# Nanobody side chains against a bacterial DNA repair protein

An aspartate set among oily side chains is the most distinctive feature of this site, on a DNA repair protein from Alphaproteobacteria. The binder is a nanobody, a single antibody domain that reaches its target mainly through three loops, CDR1, CDR2 and CDR3.

Target sequence: MLTQIRSLPREPVMTQEQRTSAMIAYLRSVVLAPPATHERGHAIFVDANSAWLGDTPFGLGSMSALSGRMRALLGEALRHDAVGIILAHSHPSGQCRPSACDIAATRRLSEVARALDIALIDHLIFTAKAVYSMRAGGLL

Starting binder sequence: QVQLQESGGGLVQPGGSLRLSCAASGTDFHVITMGWYRQAPGKERELVASITIWGGTNYAESVEGRFTISRDNVKNTLYLQMNSLKPEDTAMYYCRDIIFDSWGQGTQVTVSS

Folding the sequences together gives this model.
């Protein structure tokens, strides 16, 4: 599995589709890792070409603790010189639709990140059998 | 579980056009990375085109410029517009949800003079 996405001089360069598919598969594997009894969240940092810069565990949590979590996440993004963030988390319940809190917290993060010229590219919600994209759903 | 159903295949003359559709159904969800694959008799299944939810596309060299992949997120439907068809394009065409490795049953495209 790809733990670091990069090209080497003597290997074929991955297409943008291949890089995207690998990052999404990685996010799915991390947030659905056993035990599947808890929500898990994760973030990937990318550059302007959607190339992998790094990743970190990340959960939105309650709205009351959100500013501290955003500060830590965006600090890490800035250390990587990231221009984009991809978020994912799991719903152990099996319902991949975001909660109202997920939506409000994600939008708040998107607003703050944008002020730093960092795009929240998407927030993906995984279950064992399905995924929901907040950008495709019109919620970002 | 995503259920995938292809349609739009058929018999066409060389130089003709067909539009394939793949309807994804199930509970409230999105398909993130989708692709069209084809398998000609005696050959391995090969990727024809893929598209991500974020708009990135990829095409096999043999179809680039002739085929166009697209998606409708409201209908959860994937399309393949096939123009300037050649006998070499004759194959069973499958749509695939790449993330969950789900396949449709396929639709036959036959290009013959």
């Amino acid at each position: 599995m790809l733990t670091q996405i990069r090209s080497l001089p003597r290997e074929p360069v991955m297409t943008q589709e291949q890089r995207t598919s690998a990052m999404i598969a990685y996010l799915r594997s991390v947030v659905l890792a056993p035990p599947a009894t808890h929500e898990r969240g994760h973030a990937i940092f990318v550059d302007a070409n959607s190339a992998w810069l790094g990743d970190t565990p990340f959960g939105l949590g309650s709205m009351s603790a959100l500013s501290g979590r955003m500060r830590a996440l965006l600090g890490e993004a800035l250390r990587h010189d990231a221009v984009g963030i991809i978020l994912a988390h799991s719903h152990p319940s099996g319902q991949c639709r975001p909660s109202a809190c997920d939506i409000a917290a994600t939008r708040r993060l998107s607003e703050v990140a944008r002020a730093l010229d960092i795009a929240l590219i998407d927030h993906l919600i995984f279950t064992a059998k399905a995924v929901y994209s907040m950008r495709a759903g019109g919620l970002l | 579980q995503v259920q995938l159903q292809e349609s739009g295949g058929g018999l066409v003359q060389p130089g003709g056009s067909l539009r394939l559709s793949c309807a994804a159904s199930g509970t409230d969800f999105h398909v993130i990375t989708m692709g069209w694959y084809r398998q000609a008799p005696g050959k391995e299944r090969e990727l024809v085109a893929s598209i991500t939810i974020w708009g990135g596309t990829n095409y096999a060299e043999s179809v680039e410029g002739r085929f166009t992949i697209s998606r409708d997120n409201v209908k959860n439907t994937l399309y393949l517009q096939m123009n300037s068809l050649k006998p070499e394009d004759t194959a069973m065409y499958y749509c695939r949800d790449i993330i969950f490795d789900s396949w449709g049953q396929g639709t036959q495209v036959t290009v013959s003079s």

Numbering runs sequentially along each chain, not by an antibody scheme. The aspartate is the target's D122, and its oily company includes I24, I86, I121 and L124. Around them lie charged residues (E17, R28, R97, K129), a strand from A130 to S133, and small A136. A binder therefore meets grease, charge and exposed backbone within one site.

Both the structures and the outcomes below are computed, taken from a model's scoring of the interface; nothing here has been measured.

## CDR1 beside the strand at A130 and V131

Trial 1 is F29->S, in CDR1. Against the target, the F29->S form is predicted to perform far better than the starting design, and it becomes the current lead. The starting design has no dependable modelled position on the target, so F29 has no contacts to compare. In the new model, S29 only grazes the target's C96, A130 and V131. The swap replaces a large oily ring with a small polar side chain, but such light contacts don't explain so large a gain.

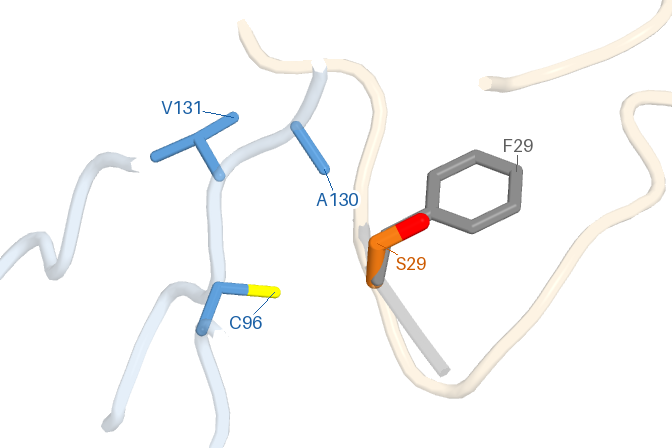
F29->S in the binder, near the target's C96, A130 and V131, with the old side chain in gray, the new one in orange and the target's residues in blue. Dashes in these pictures mark polar contacts in a single prediction; the text goes by what most predictions agree on, which may be fewer bonds.

## CDR2 at D122 and its oily neighbors

Trial 2 is W54->G, in CDR2. Once the W54->G variant is adopted, the binder is predicted to bind the target far more loosely, so the current lead stays. W54 lies against the target's T20, I24, I86, I121 and D122, and also hydrogen-bonds to D122. G54 keeps no steady contact with the target. Glycine has no side chain to fill that space, which probably accounts for the loss; new contacts from T33 to S21 and from I99 to A25 don't make up for it.

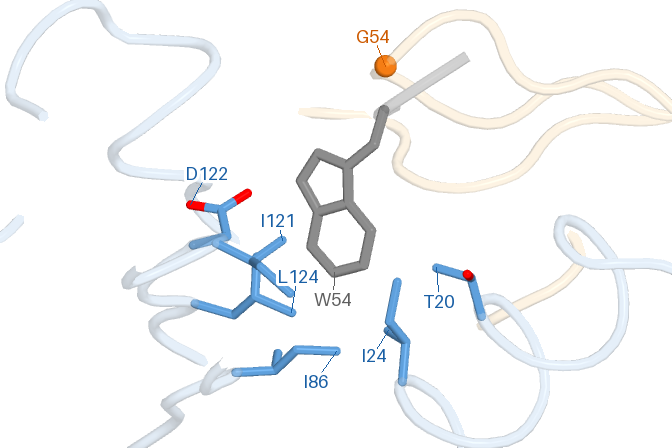
W54->G in the binder, at the target's T20, I24, I86, I121, D122 and L124.

Trial 3 is W54->F, at the same position. Regarding the target, the W54->F variant is modelled as a worse binder than the current lead, which is kept. F54 still touches T20, I121 and D122, but it loses I24, I86 and the hydrogen bond to D122. Phenylalanine is aromatic but smaller than tryptophan and cannot form that bond through its side chain, so both size and polarity may matter here.

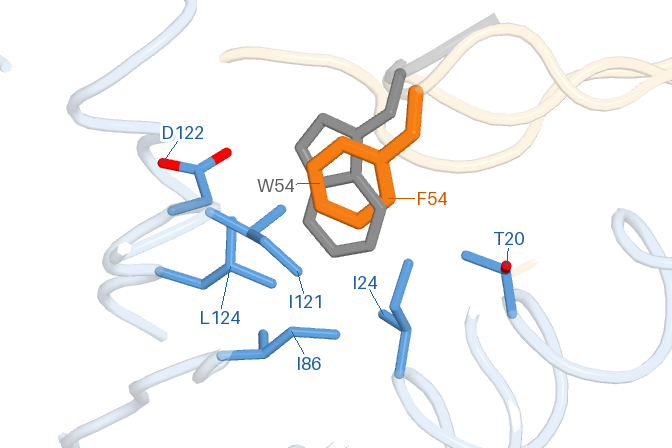
W54->F in the binder, at the target's T20, I24, I86, I121, D122 and L124.

## CDR1 on the helix at S21 and I24

Trial 4 is T33->I, in CDR1. Binding with T33->I is predicted to improve, and the swap joins the current lead. T33 makes only glancing contact with the target's E17, S21 and I24, whereas I33 settles firmly against S21 and I24. The likely reason is that a larger, oily side chain suits I24 better than a small polar one.

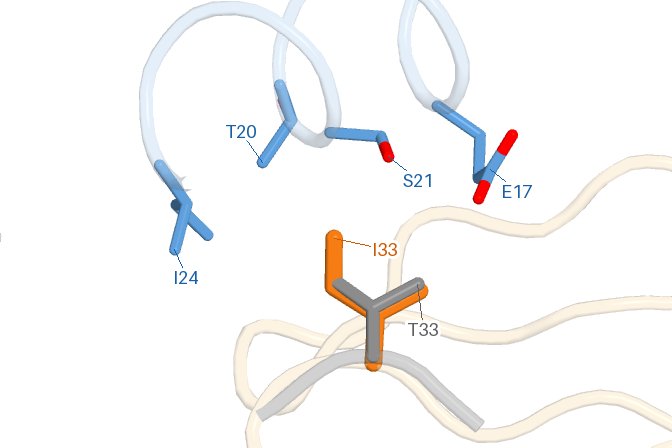
T33->I in the binder, beside the target's E17, T20, S21 and I24.

Trial 5 is I33->R, at the position just changed. The I33->R substitution is predicted to reduce affinity for the target sharply, and the current lead keeps I33. On paper the arginine looks well served: it forms a salt bridge with the target's E17 and a hydrogen bond to S21, while W54 gains contact with L124. What it gives up is I24. The inference is that a charged side chain cannot replace the oily contact there, even with an acid in reach.

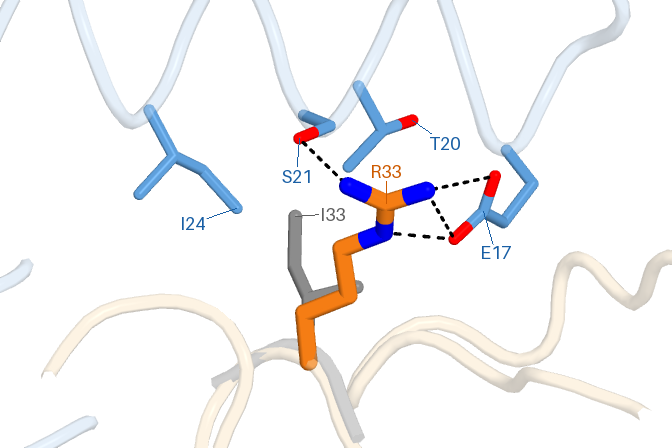
I33->R in the binder, beside the target's E17, T20, S21 and I24.

## The loops' edges at R97 and A136

Trial 6 is D28->E, in CDR1. If we introduce D28->E, what we can expect is steady binding, about level with the current lead, which stays unchanged. D28 rests against the target's R97 and forms a salt bridge with it, and E28 does the same. Both side chains are acids, so the match in charge probably survives the extra length.

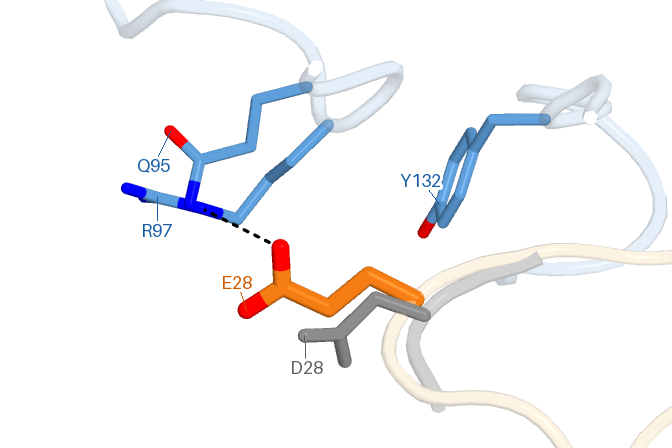
D28->E in the binder, facing the target's Q95, R97 and Y132.

Trial 7 is I53->T, in CDR2. Against the target, the I53->T form is predicted to perform on a par with the current lead, and it is not carried forward. I53 sits against the target's A136; T53 only brushes A136 and D122. Since a smaller, more polar side chain costs nothing noticeable, this contact probably contributes little.

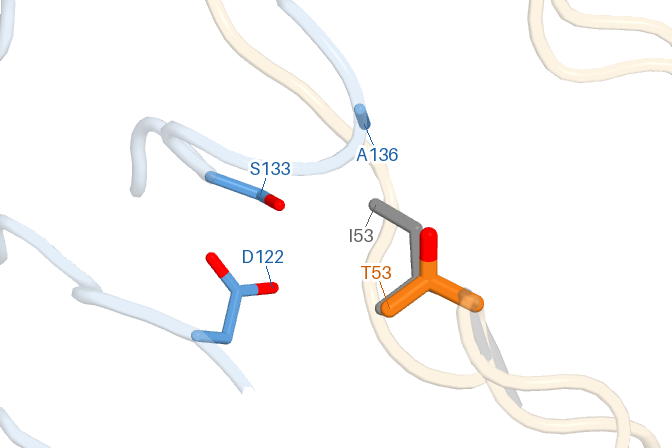
I53->T in the binder, near the target's D122, S133 and A136.

## CDR1 between the helix and V131

Trial 8 is I33->Y, back on the helix. Once the I33->Y variant is adopted, the binder is predicted to bind the target more loosely, so I33 remains in the current lead. Y33 gains contact with the target's E17, including a hydrogen bond, and keeps S21, but loses I24. Elsewhere, I32 reaches F126 and W54 reaches L124, while T52 lets go of E17. As with arginine, a polar link to E17 appears to be a poor trade for the oily contact with I24.

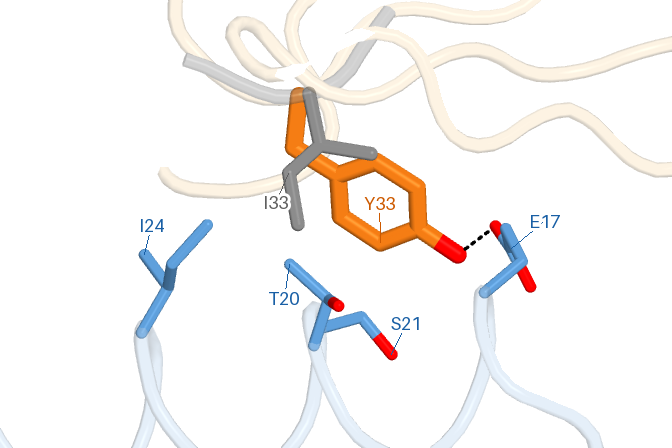
I33->Y in the binder, beside the target's E17, T20, S21 and I24.

Trial 9 is I32->V, next door in CDR1. Regarding the target, the I32->V variant is predicted to be a better binder than the current lead, and it takes over that place. I32 touches the target's I24 and V131, while V32 in this model keeps only V131. Other binder residues shift as well: W54 gains L124, N58 gains Q18 and I99 gains A25, while T52 loses T20. Valine is slightly smaller and just as oily, but its own contacts don't explain the gain.

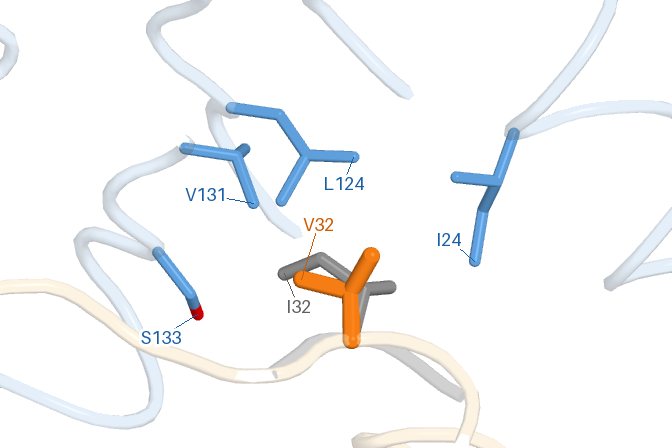
I32->V in the binder, near the target's I24, L124, V131 and S133.

## CDR2 at the E17 end of the helix

Trial 10 joins two CDR2 swaps, S50->P/G56->N. Binding with S50->P/G56->N is predicted to improve, and both enter the current lead. S50 hydrogen-bonds to the target's E17; P50 loses that bond but still rests against E17. G56 merely grazes E17, whereas N56 meets Q16, E17 and T20 and hydrogen-bonds to T20. Contacts from T52 to E17, W54 to L124 and N58 to Q18 disappear. Asparagine's polar side chain offers a plausible reason for the gain, but the swaps are made together, so neither can be given the credit.

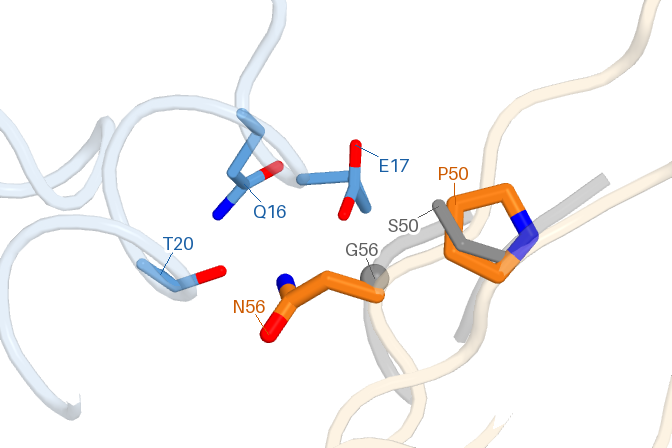
S50->P/G56->N in the binder, at the target's Q16, E17 and T20.

Trial 11 is T57->I, also in CDR2. The T57->I substitution is predicted to be neutral with respect to affinity for the target, and the current lead keeps T57. Both side chains just skim the target's E17. With so little contact either way, the exchange of a polar side chain for an oily one probably has little to act on.

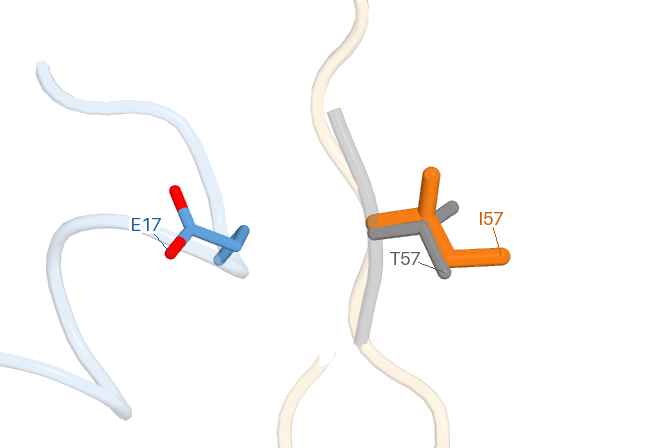
T57->I in the binder, near the target's E17.

## CDR3 at R28, K129 and A130

Trial 12 pairs a CDR1 swap with one in CDR3, S29->L/F100->M. If we introduce S29->L/F100->M, what the model leads us to expect is much looser binding, so neither is kept. L29 sits closely against the target's A130, where S29 has only light contacts. M100 keeps R28, K129 and A130 but loses V131, and neighboring I99 loses its contact with R28, including a hydrogen bond from its backbone. The pair doesn't show which swap does the harm.

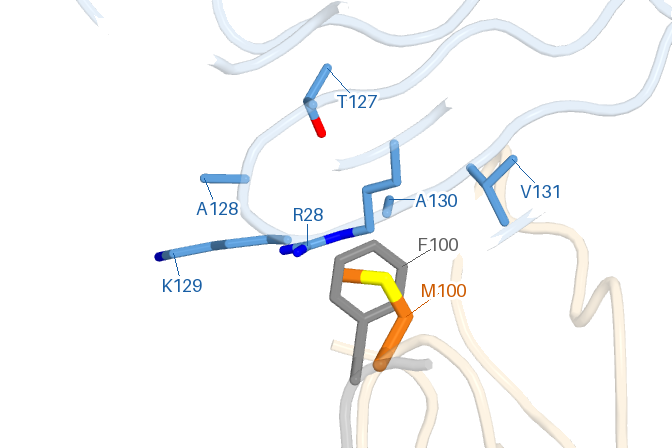
S29->L/F100->M in the binder, showing position 100 near the target's R28, T127, A128, K129, A130 and V131.

Trial 13 is F100->V alone. Against the target, the F100->V form is predicted to perform worse than the current lead, which retains F100. The phenylalanine lies against R28, K129, A130 and V131; V100 holds on to K129 only, and I99 again loses R28. Valine is much smaller than phenylalanine, so it probably covers too little of this surface.

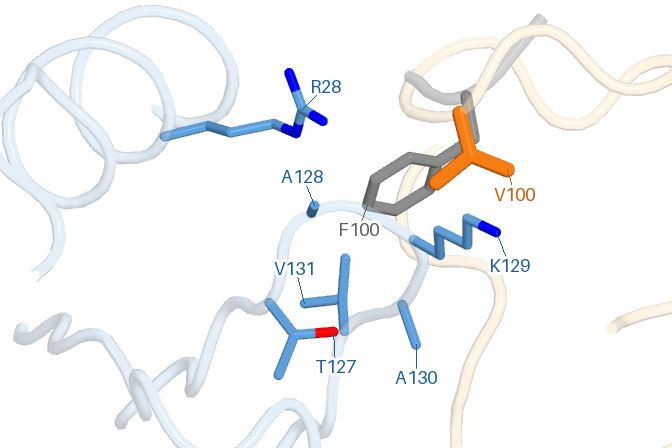
F100->V in the binder, near the target's R28, T127, A128, K129, A130 and V131.

Trial 14 pairs D28->P/F100->Y. Once the D28->P/F100->Y variant is adopted, the binder is predicted to bind the target far more loosely, and the current lead stands. P28 still touches the target's R97 but has no charge with which to keep the salt bridge. Y100 gains contacts, with hydrogen bonds to R28 and to the backbone of T127 and A130, though it loses V131. I99 also loses its backbone hydrogen bond to R28. The missing salt bridge may contribute, but the two swaps cannot be separated.

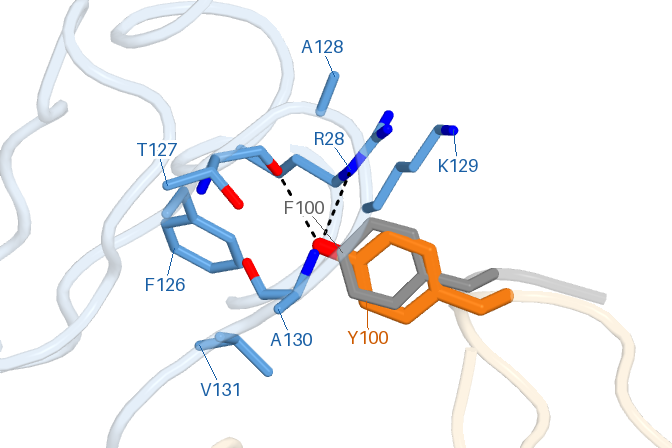
D28->P/F100->Y in the binder, showing position 100 near the target's R28, F126, T127, A128, K129, A130 and V131.

## CDR1 along the strand from V131 to S133

Trial 15 is H30->K, in CDR1. Regarding the target, the H30->K variant is predicted to be a far worse binder than the current lead, which keeps H30. Both residues share a backbone-to-backbone hydrogen bond with the target's V131 and touch A136. Only H30 also meets Y132 and S133, with its side chain hydrogen-bonding to the backbone of S133. Lysine's long, charged side chain probably makes a poor substitute for the histidine ring here.

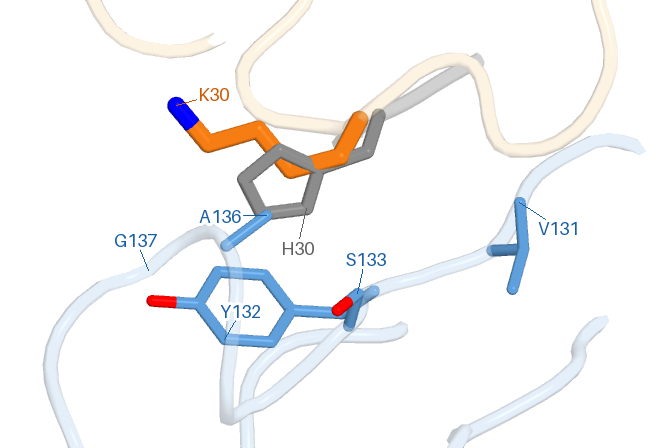
H30->K in the binder, along the target's V131, Y132, S133, A136 and G137.

## CDR2 at Q16 and T20

Trial 16 is N56->T, in CDR2. Binding with N56->T is predicted to hold, and the current lead keeps N56. T56 stays against the target's Q16 and E17 and retains the hydrogen bond to T20, losing only some closer contact with T20. Both side chains are small and polar, which probably explains why they are interchangeable.

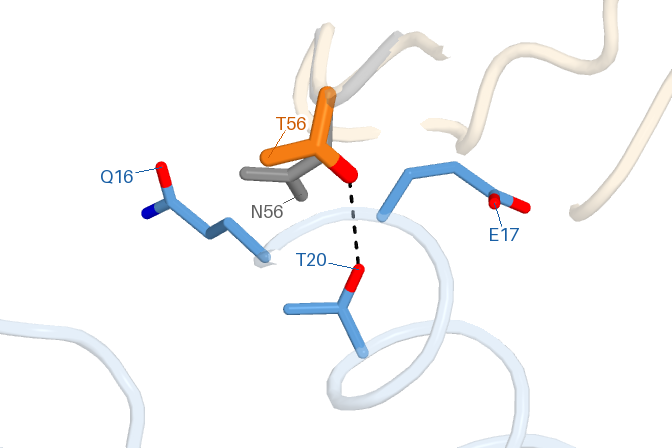
N56->T in the binder, at the target's Q16, E17 and T20.

## What this target wants from a binder

The best design overall is the starting binder with F29->S/I32->V/T33->I/S50->P/G56->N. It is predicted to bind far better than the start, with a confidently modelled interface.

Final binder sequence: QVQLQESGGGLVQPGGSLRLSCAASGTDSHVVIMGWYRQAPGKERELVAPITIWGNTNYAESVEGRFTISRDNVKNTLYLQMNSLKPEDTAMYYCRDIIFDSWGQGTQVTVSS

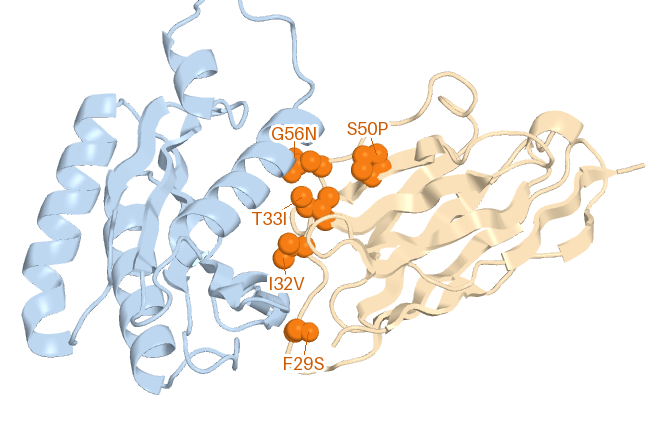
The whole final complex, with the target in pale blue, the binder in pale orange and the side chains that differ from the start as orange spheres.

The predictions favor a tryptophan at position 54, large enough to cover the oily surface around D122 and able to hydrogen-bond to that acid. Both smaller replacements lose ground. At 33 they favor an oily, branched side chain against I24; threonine, tyrosine and arginine all do less well, even when the last two reach E17.

At 30, histidine is favored over lysine along the strand. At 100, phenylalanine is favored over valine, while methionine and tyrosine appear only in failing pairs and remain unresolved. An acid at 28 suits R97, and either length serves; proline's effect is not isolated.

Serine at 29 and valine at 32 are favored over the starting residues, though contacts don't explain why. Proline at 50 with asparagine at 56 is favored as a pair, and threonine serves equally well at 56. Positions 53 and 57 tolerate the swaps tried and look like poor places to seek large gains.

The main things to avoid are shrinking the aromatic residues at 54 and 100, and giving up oily contact with I24 at position 33 for a polar link to E17.